Redesigning a minibinder against thymidylate kinase

The target was thymidylate kinase from Cucujiformia, with the sequence: MNGLKRGALIVVEGVDRSGKSTQCRKLVESLKARNVNAALVTFPDRTTSTGGLIDKYLKQETHLCDEAIHLMFTANRWEKKAEMERLLKQGVTLVVDRYSYSGIVYSSVKKNMSVKWCQEPENGLLKPDLVLLLVLSEAEMVKRPNYGSEIYENREMQEKVAQAFRDLSEREKWEVVSADGGVEDVHKELLDKVIKKVSQVGTQPLHTLNFSS

The starting binder was: SDDDDDDEEEREILRKLAKILQRLLQQYQERSDDGDDEDDEETIEQLEKIIRLVERLIRRRSS

The two are predicted to dock like this:
Amino acid sequence: MNGLKRGALIVVEGVDRSGKSTQCRKLVESLKARNVNAALVTFPDRTTSTGGLIDKYLKQETHLCDEAIHLMFTANRWEKKAEMERLLKQGVTLVVDRYSYSGIVYSSVKKNMSVKWCQEPENGLLKPDLVLLLVLSEAEMVKRPNYGSEIYENREMQEKVAQAFRDLSEREKWEVVSADGGVEDVHKELLDKVIKKVSQVGTQPLHTLNFSS
Amino acid sequence: SDDDDDDEEEREILRKLAKILQRLLQQYQERSDDGDDEDDEETIEQLEKIIRLVERLIRRRSS
Repeated sequence: MNGLKRGALIVVEGVDRSGKSTQCRKLVESLKARNVNAALVTFPDRTTSTGGLIDKYLKQETHLCDEAIHLMFTANRWEKKAEMERLLKQGVTLVVDRYSYSGIVYSSVKKNMSVKWCQEPENGLLKPDLVLLLVLSEAEMVKRPNYGSEIYENREMQEKVAQAFRDLSEREKWEVVSADGGVEDVHKELLDKVIKKVSQVGTQPLHTLNFSS
Repeated sequence: SDDDDDDEEEREILRKLAKILQRLLQQYQERSDDGDDEDDEETIEQLEKIIRLVERLIRRRSS
């Protein structure tokens, strides 16, 4: 047995249209090209039991109060915890396109929702080894045309979310990467950080989120 | 009226969510018989808390 080194839990966060999905796919491809076992995980996972309900909500085909939809997204992440833990323990690095921080940020910018309330049900989920926040300058945000038709795909929401991500990243001291550059330049910067983290985790235990302390 | 129909639809969705979470809780309870009780115990406790939050939302919507 080559020693059971675990994979790294890598989370990529950011506003819509920051290129996050493209970068996550490129990261997985580049890791595999370097003989690192890697897989993409995307949240929300629209294929799970909660995923169908989330899909209808995002497409505005059903309505849920803000607390209900927050807990639905949270449950969607809990549905995947056991599989994610198994893969990580088997040495598979996970590149996760959105995680608990999206849940907290998108919910907490709504009227009458608090960060503390949004954080509480996320406690106990796996703690990322690395969080990468893709940020767009205001100049680039105004250049990105045509939001989609889903409920959060509008300028007002995305501006609030962008600020909330910046505030959270400062408190949590995440790695912040500008998405203003070209796709390949952004990819290189992200990959350098990811490769370094993958080499560092070794046999370290997995930890869980604990926002309440 | 229209408000009553929307409230019942939301309650139905929340009941589905509670059932999904209860199945997940059961899976963790069944696997906790051996070895790693402490990690699963924290997961079980947190899932129970989330289920209680969902149940509270259902009651808030009840007439």

All structures and binding outcomes described here were computed, and none was measured by experiment.

The first design carried Q46→I, and it was predicted to perform far worse against the target than the starting binder. Q46, in the binder's second helix, had rested against target W78 and N123 and formed a hydrogen bond to the backbone of E120. The mutant could not be placed reliably on the target. Isoleucine has no polar group, so losing that hydrogen bond is a likely cause, although its branched shape may also have fitted poorly.

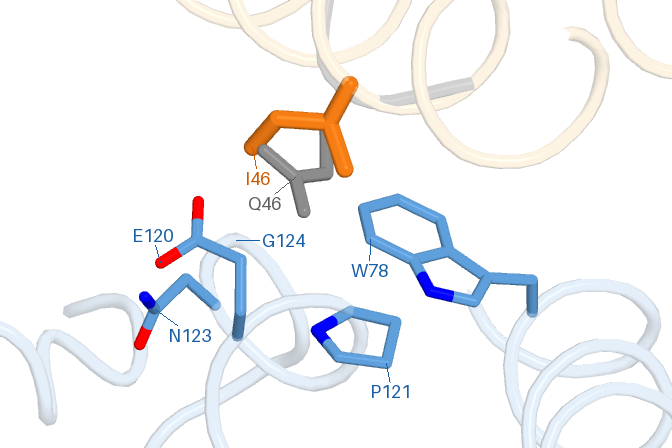
Q46→I laid onto the earlier design's pose near target W78, E120 and N123, with the old side chain gray, the new one orange and target residues blue. Each close-up shows one of several predicted models, with close polar atoms joined by dashes; a bond that most other predictions lack is treated as absent in the text.

The next design introduced E10→K/R31→W/L57→Y, which according to the model probably lowered affinity sharply. In the first helix, binder E10 had made a hydrogen bond to the backbone of target C65, and R31 a salt bridge with E85. L57, in the second helix, had lain against target E67 and A68. No dependable complex emerged. Charge reversal, loss of the salt bridge and a bulkier ring could each have contributed.

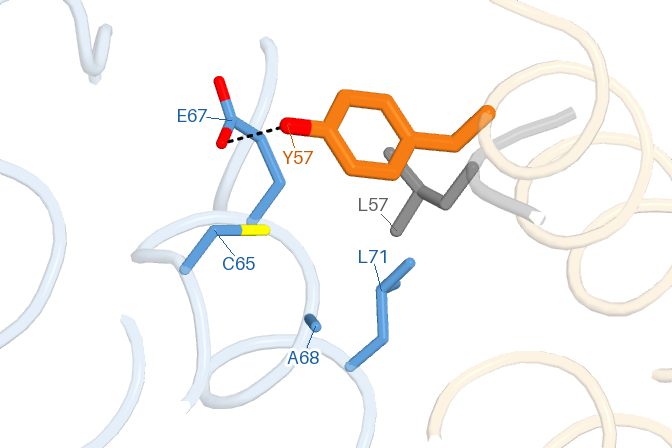
L57→Y beside target C65, E67, A68 and L71.

With T43→S, predicted affinity improved. Serine, in the binder's second helix, kept both threonine's contact with target W78 and its hydrogen bond to K81. Meanwhile, neighboring binder E42 gained contact with target G124 and T208, including a hydrogen bond to T208. Removing a methyl group while retaining the hydroxyl may have let this end of the helix settle more closely. This became the best design so far, and S43 was carried forward.

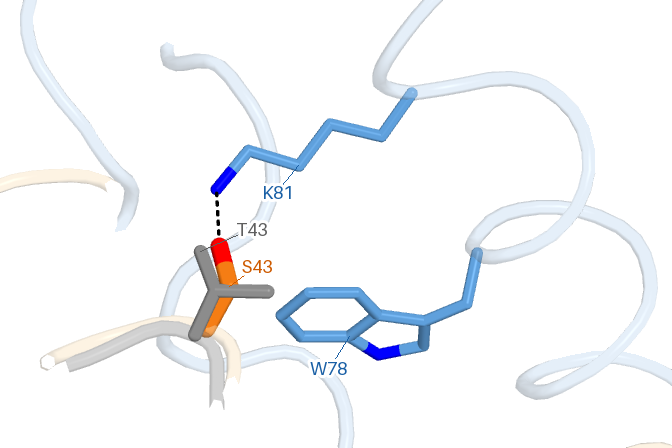
T43→S beside target W78 and K81.

All told, the E10→Q/Y28→L/D39→E variant was expected to bind much more weakly than the best design so far. Binder E10 had contacted target L64 and C65, Y28 had only grazed K81 and A82, and D39, in the loop between the helices, had sat near the like-charged E85. Leucine removed an aromatic ring, and glutamate preserved the potentially repulsive charge. The variant's position was uncertain, however, and no single mutation could be blamed.

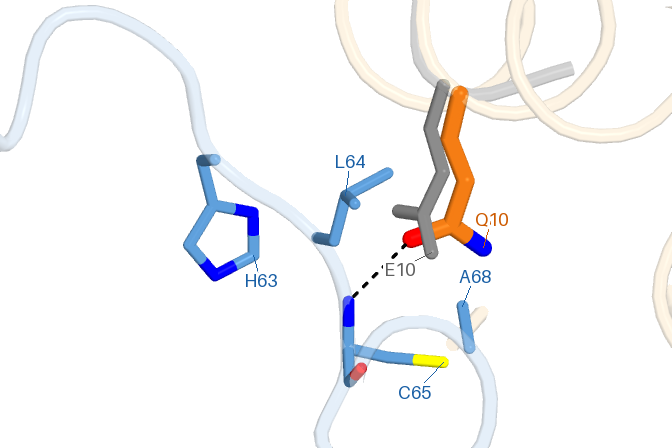
E10→Q beside target H63, L64, C65 and A68.

For Y28→K/S43→V/L53→F, the prediction was that binding weakened greatly. The model found no convincing arrangement of the two proteins. Valine lacked the hydroxyl with which serine, like threonine, could bond to target K81, and lysine at binder position 28 risked repelling that same residue. Phenylalanine also enlarged the side chain that had met target L71. Any of these might have mattered.

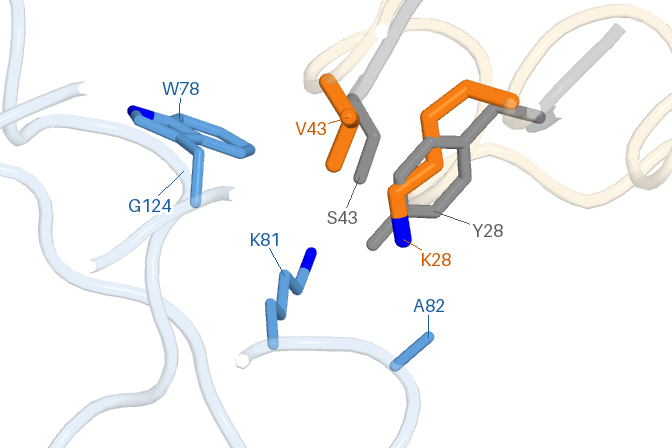
S43→V and Y28→K near target W78, K81 and A82.

Following L24→Y/D39→K/K49→I, computed affinity turned out much lower. Binder L24, in the first helix, had nestled against target W78 and E79, where tyrosine may have been too large. Isoleucine could not maintain the salt bridge from binder K49 to target E120. Lysine at position 39 might in principle have attracted target E85, but without a trustworthy complex any such benefit could not be judged.

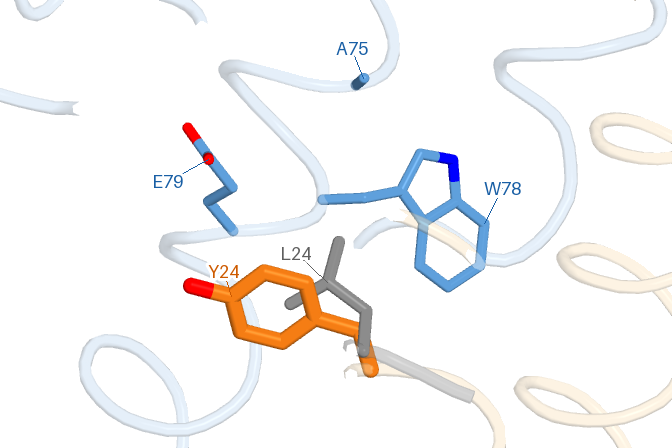
L24→Y beside target A75, W78 and E79.

The I50→L variant was modelled as performing far worse than the best design so far. Isoleucine, in the binder's second helix, had fitted against target W78 and P121, whereas leucine touched L71 instead. Binder Q46 also lost its hydrogen bond to the target E120 backbone, and E42 lost contact with G124, although R61 picked up a contact with C65. The two side chains have the same size and similar hydrophobicity, so the position of the branch appeared to matter.

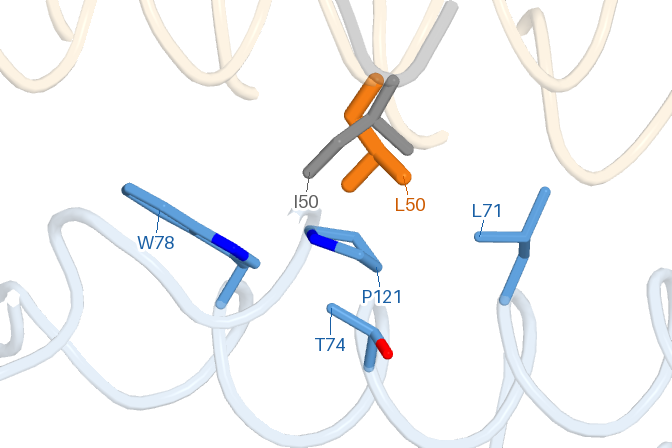
I50→L among target L71, T74, W78 and P121.

According to the model, I13→Y/L17→F/L57→M probably reduced affinity severely. The original binder residues had covered a largely nonpolar surface, with I13 on target L53 and L64, L17 on L71 and M72, and L57 on E67 and A68. The replacements remained mostly hydrophobic, yet gave no reliable binding geometry. Aromatic rings on successive turns of the first helix may have crowded the surface, though methionine could also have contributed.

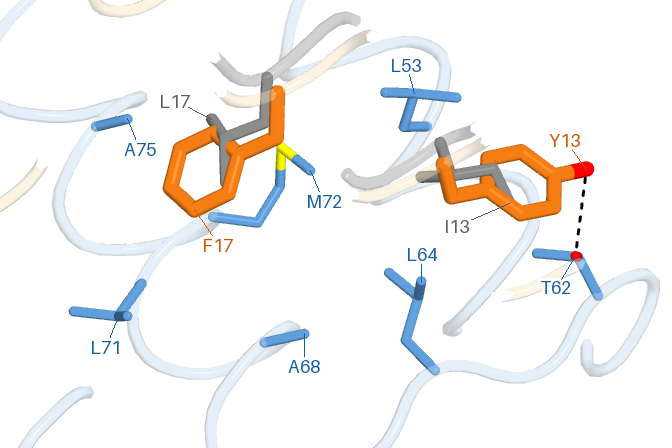
L17→F and I13→Y near target L53, L64, L71 and M72.

With E9→A/L24→A/L47→Y/L57→G, predicted affinity was badly compromised. Alanine removed the group through which binder E9 had bonded to target T62. Binder L24 and L47 had both met target W78, and one was now shortened while the other was enlarged. Glycine at position 57 gave up the side chain facing target E67 and A68, and it tends to destabilize helices. The complex was too uncertain to separate these effects.

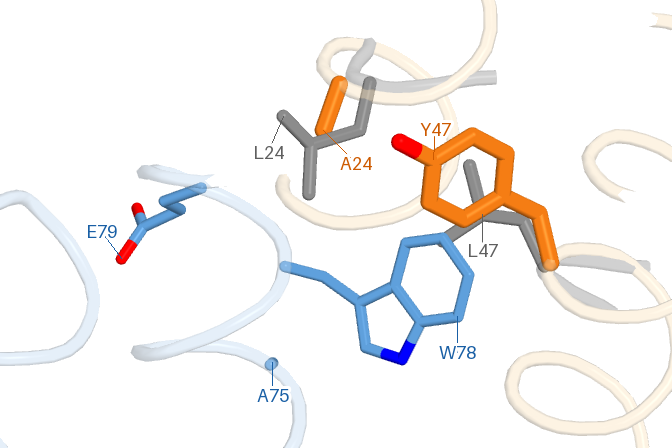
L47→Y and L24→A laid onto the earlier design's pose near target A75, W78 and E79.

On balance, the L14→W variant was predicted to bind far more weakly. L14, in the binder's first helix, had sat against target A68, and with tryptophan there the model could not settle on a placement. A small target residue does not necessarily leave spare room. Because this mutation was made alone, it suggested that the space was too tight for an indole ring.

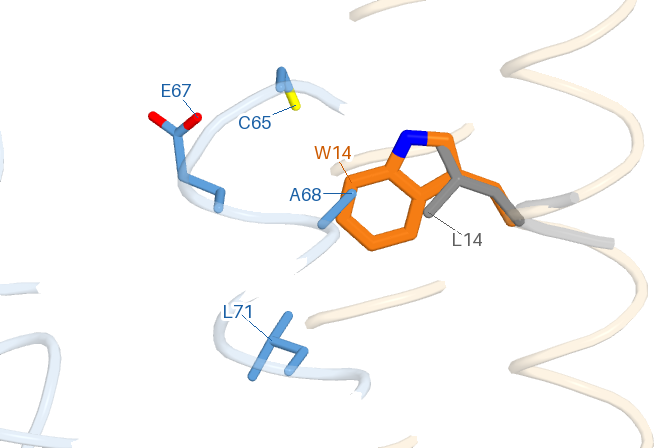
L14→W beside target C65, E67, A68 and L71.

The expectation for I20→R/L24→M/Q46→S/L47→F was much weaker binding. Arginine put a long, charged side chain where binder I20 had touched target S49 and T50. The other mutations all altered residues surrounding target W78, and serine was probably too short to reach the E120 backbone as glutamine had. With no credible complex to inspect, these remained possible explanations.

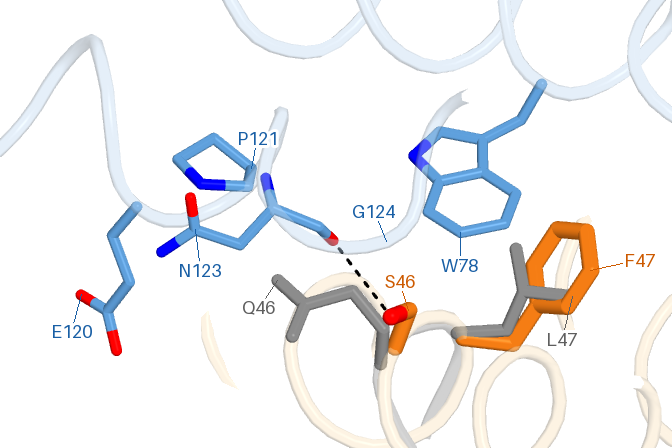
Q46→S and L47→F near target W78, E120 and N123.

After L17→I/I20→S/Q46→H/V54→W, modelled affinity came out far lower. Binder L17 and V54 had both contacted target L71, so this design reshaped one of its partners and greatly enlarged another. Serine reduced the nonpolar surface at position 20, and histidine may not have reproduced glutamine's hydrogen-bonding geometry. The binder's placement was unresolved, leaving the individual effects unknown.

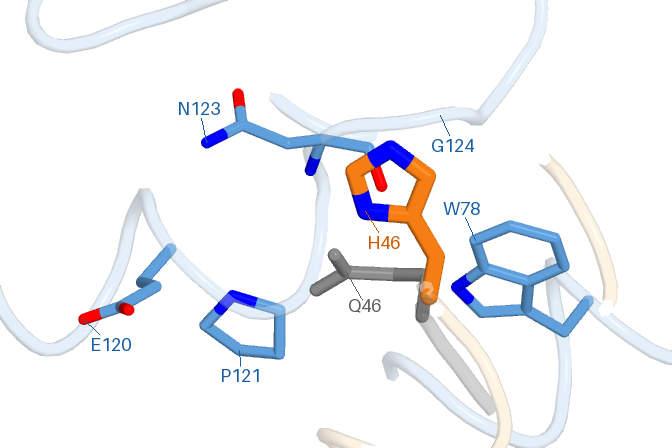
Q46→H beside target W78, E120 and N123.

The D3→S/D6→R/I20→V/Y28→F variant was predicted to outperform the best design so far. All these mutations lay in the binder's first helix. Valine touched target T50 and E79 in place of S49 and T50, and phenylalanine lay against K81 and A82, which tyrosine had only brushed. R6 reached target H63, while S3, like D3, made no lasting contact. Elsewhere, binder R61 met target C65, and D40 came near the like-charged E85. Slightly smaller nonpolar side chains may have seated the helix better, but no mutation was tested alone. The whole set was carried forward.

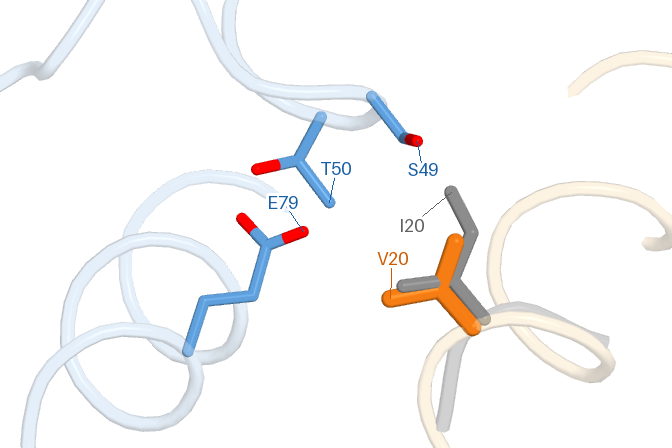
I20→V beside target S49, T50 and E79.

According to the model, E10→Q/D34→R/E48→R probably raised affinity. Glutamine preserved glutamate's contacts with target L64 and C65, including the hydrogen bond to the C65 backbone. Binder positions 34 and 48 had no persistent target contact before or after. Binder D40 no longer sat near target E85, and R61 lost its contact with C65. Making a very acidic binder less negative may have helped, but the contacts did not clearly explain the gain. E10→Q had earlier appeared in a poorly rated combination, so its effect could not be read from either group. This became the best design so far.

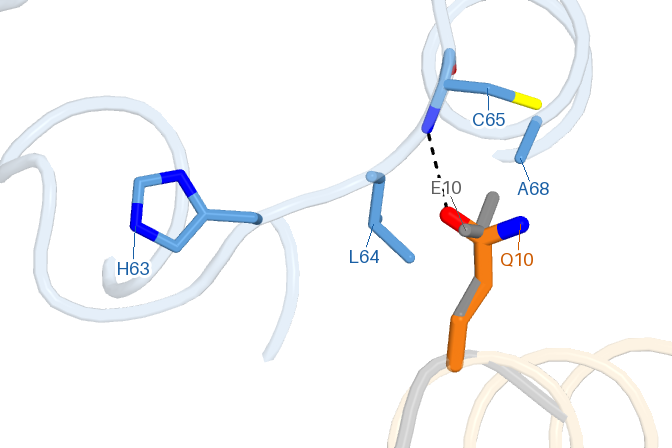
E10→Q near target H63, L64, C65 and A68.

With R15→Q, predicted affinity was essentially unaltered. Neither side chain at this position in the binder's first helix made a sustained contact with the target, which probably explains why removing the charge mattered little. The mutation was not carried forward.

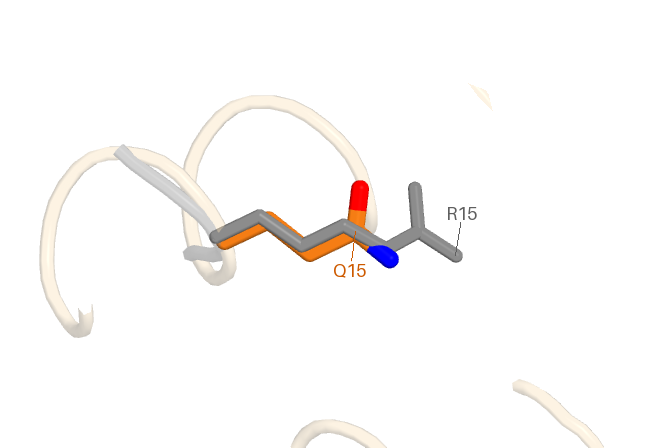
R15→Q, with no target residue close enough to be drawn.

The best design overall therefore carried D3→S/D6→R/E10→Q/I20→V/Y28→F/D34→R/T43→S/E48→R. It was predicted to bind far better than the starting binder, with a confidently modelled interface.

Its sequence was: SDSDDRDEEQREILRKLAKVLQRLLQQFQERSDRGDDEDDEESIEQLRKIIRLVERLIRRRSS

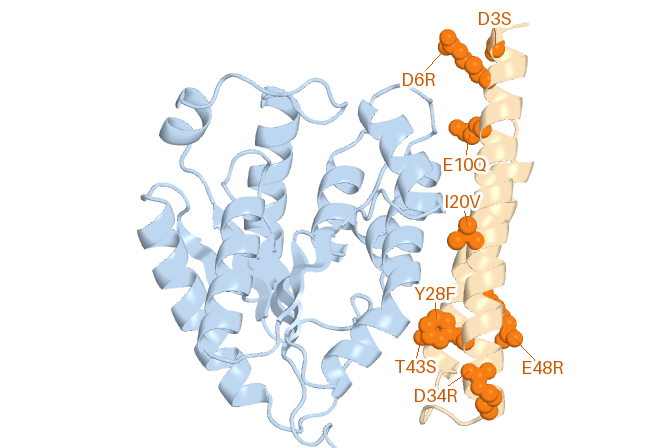
The whole final complex, with the target pale blue, the binder pale orange and side chains that differ from the start as orange spheres.

For this target, the predictions favor two helices bearing closely fitted aliphatic side chains. Binder I13, L14, L17, L21, L53, V54 and L57 cover the surface around target L64, A68, L71, M72 and A75, while L24, L47 and I50 surround W78. Isoleucine is strongly preferred to leucine at position 50. Valine at 20 and phenylalanine at 28 suit the model, although their support comes only from a combined change.

Around this core, the predictions favor glutamine at binder position 46 for the target E120 backbone, a small hydroxyl side chain at 43 for K81, and a hydrogen-bonding side chain such as glutamine at 10 for the C65 backbone. Binder E42 bonds to target T208, and binder R31, D37 and R60 form salt bridges with target E85, K89 and E67, respectively. The changes to avoid are tryptophan at 14, a nonpolar replacement such as isoleucine at 46 and, less certainly, aromatic rings elsewhere in the aliphatic core or the removal of its side chains.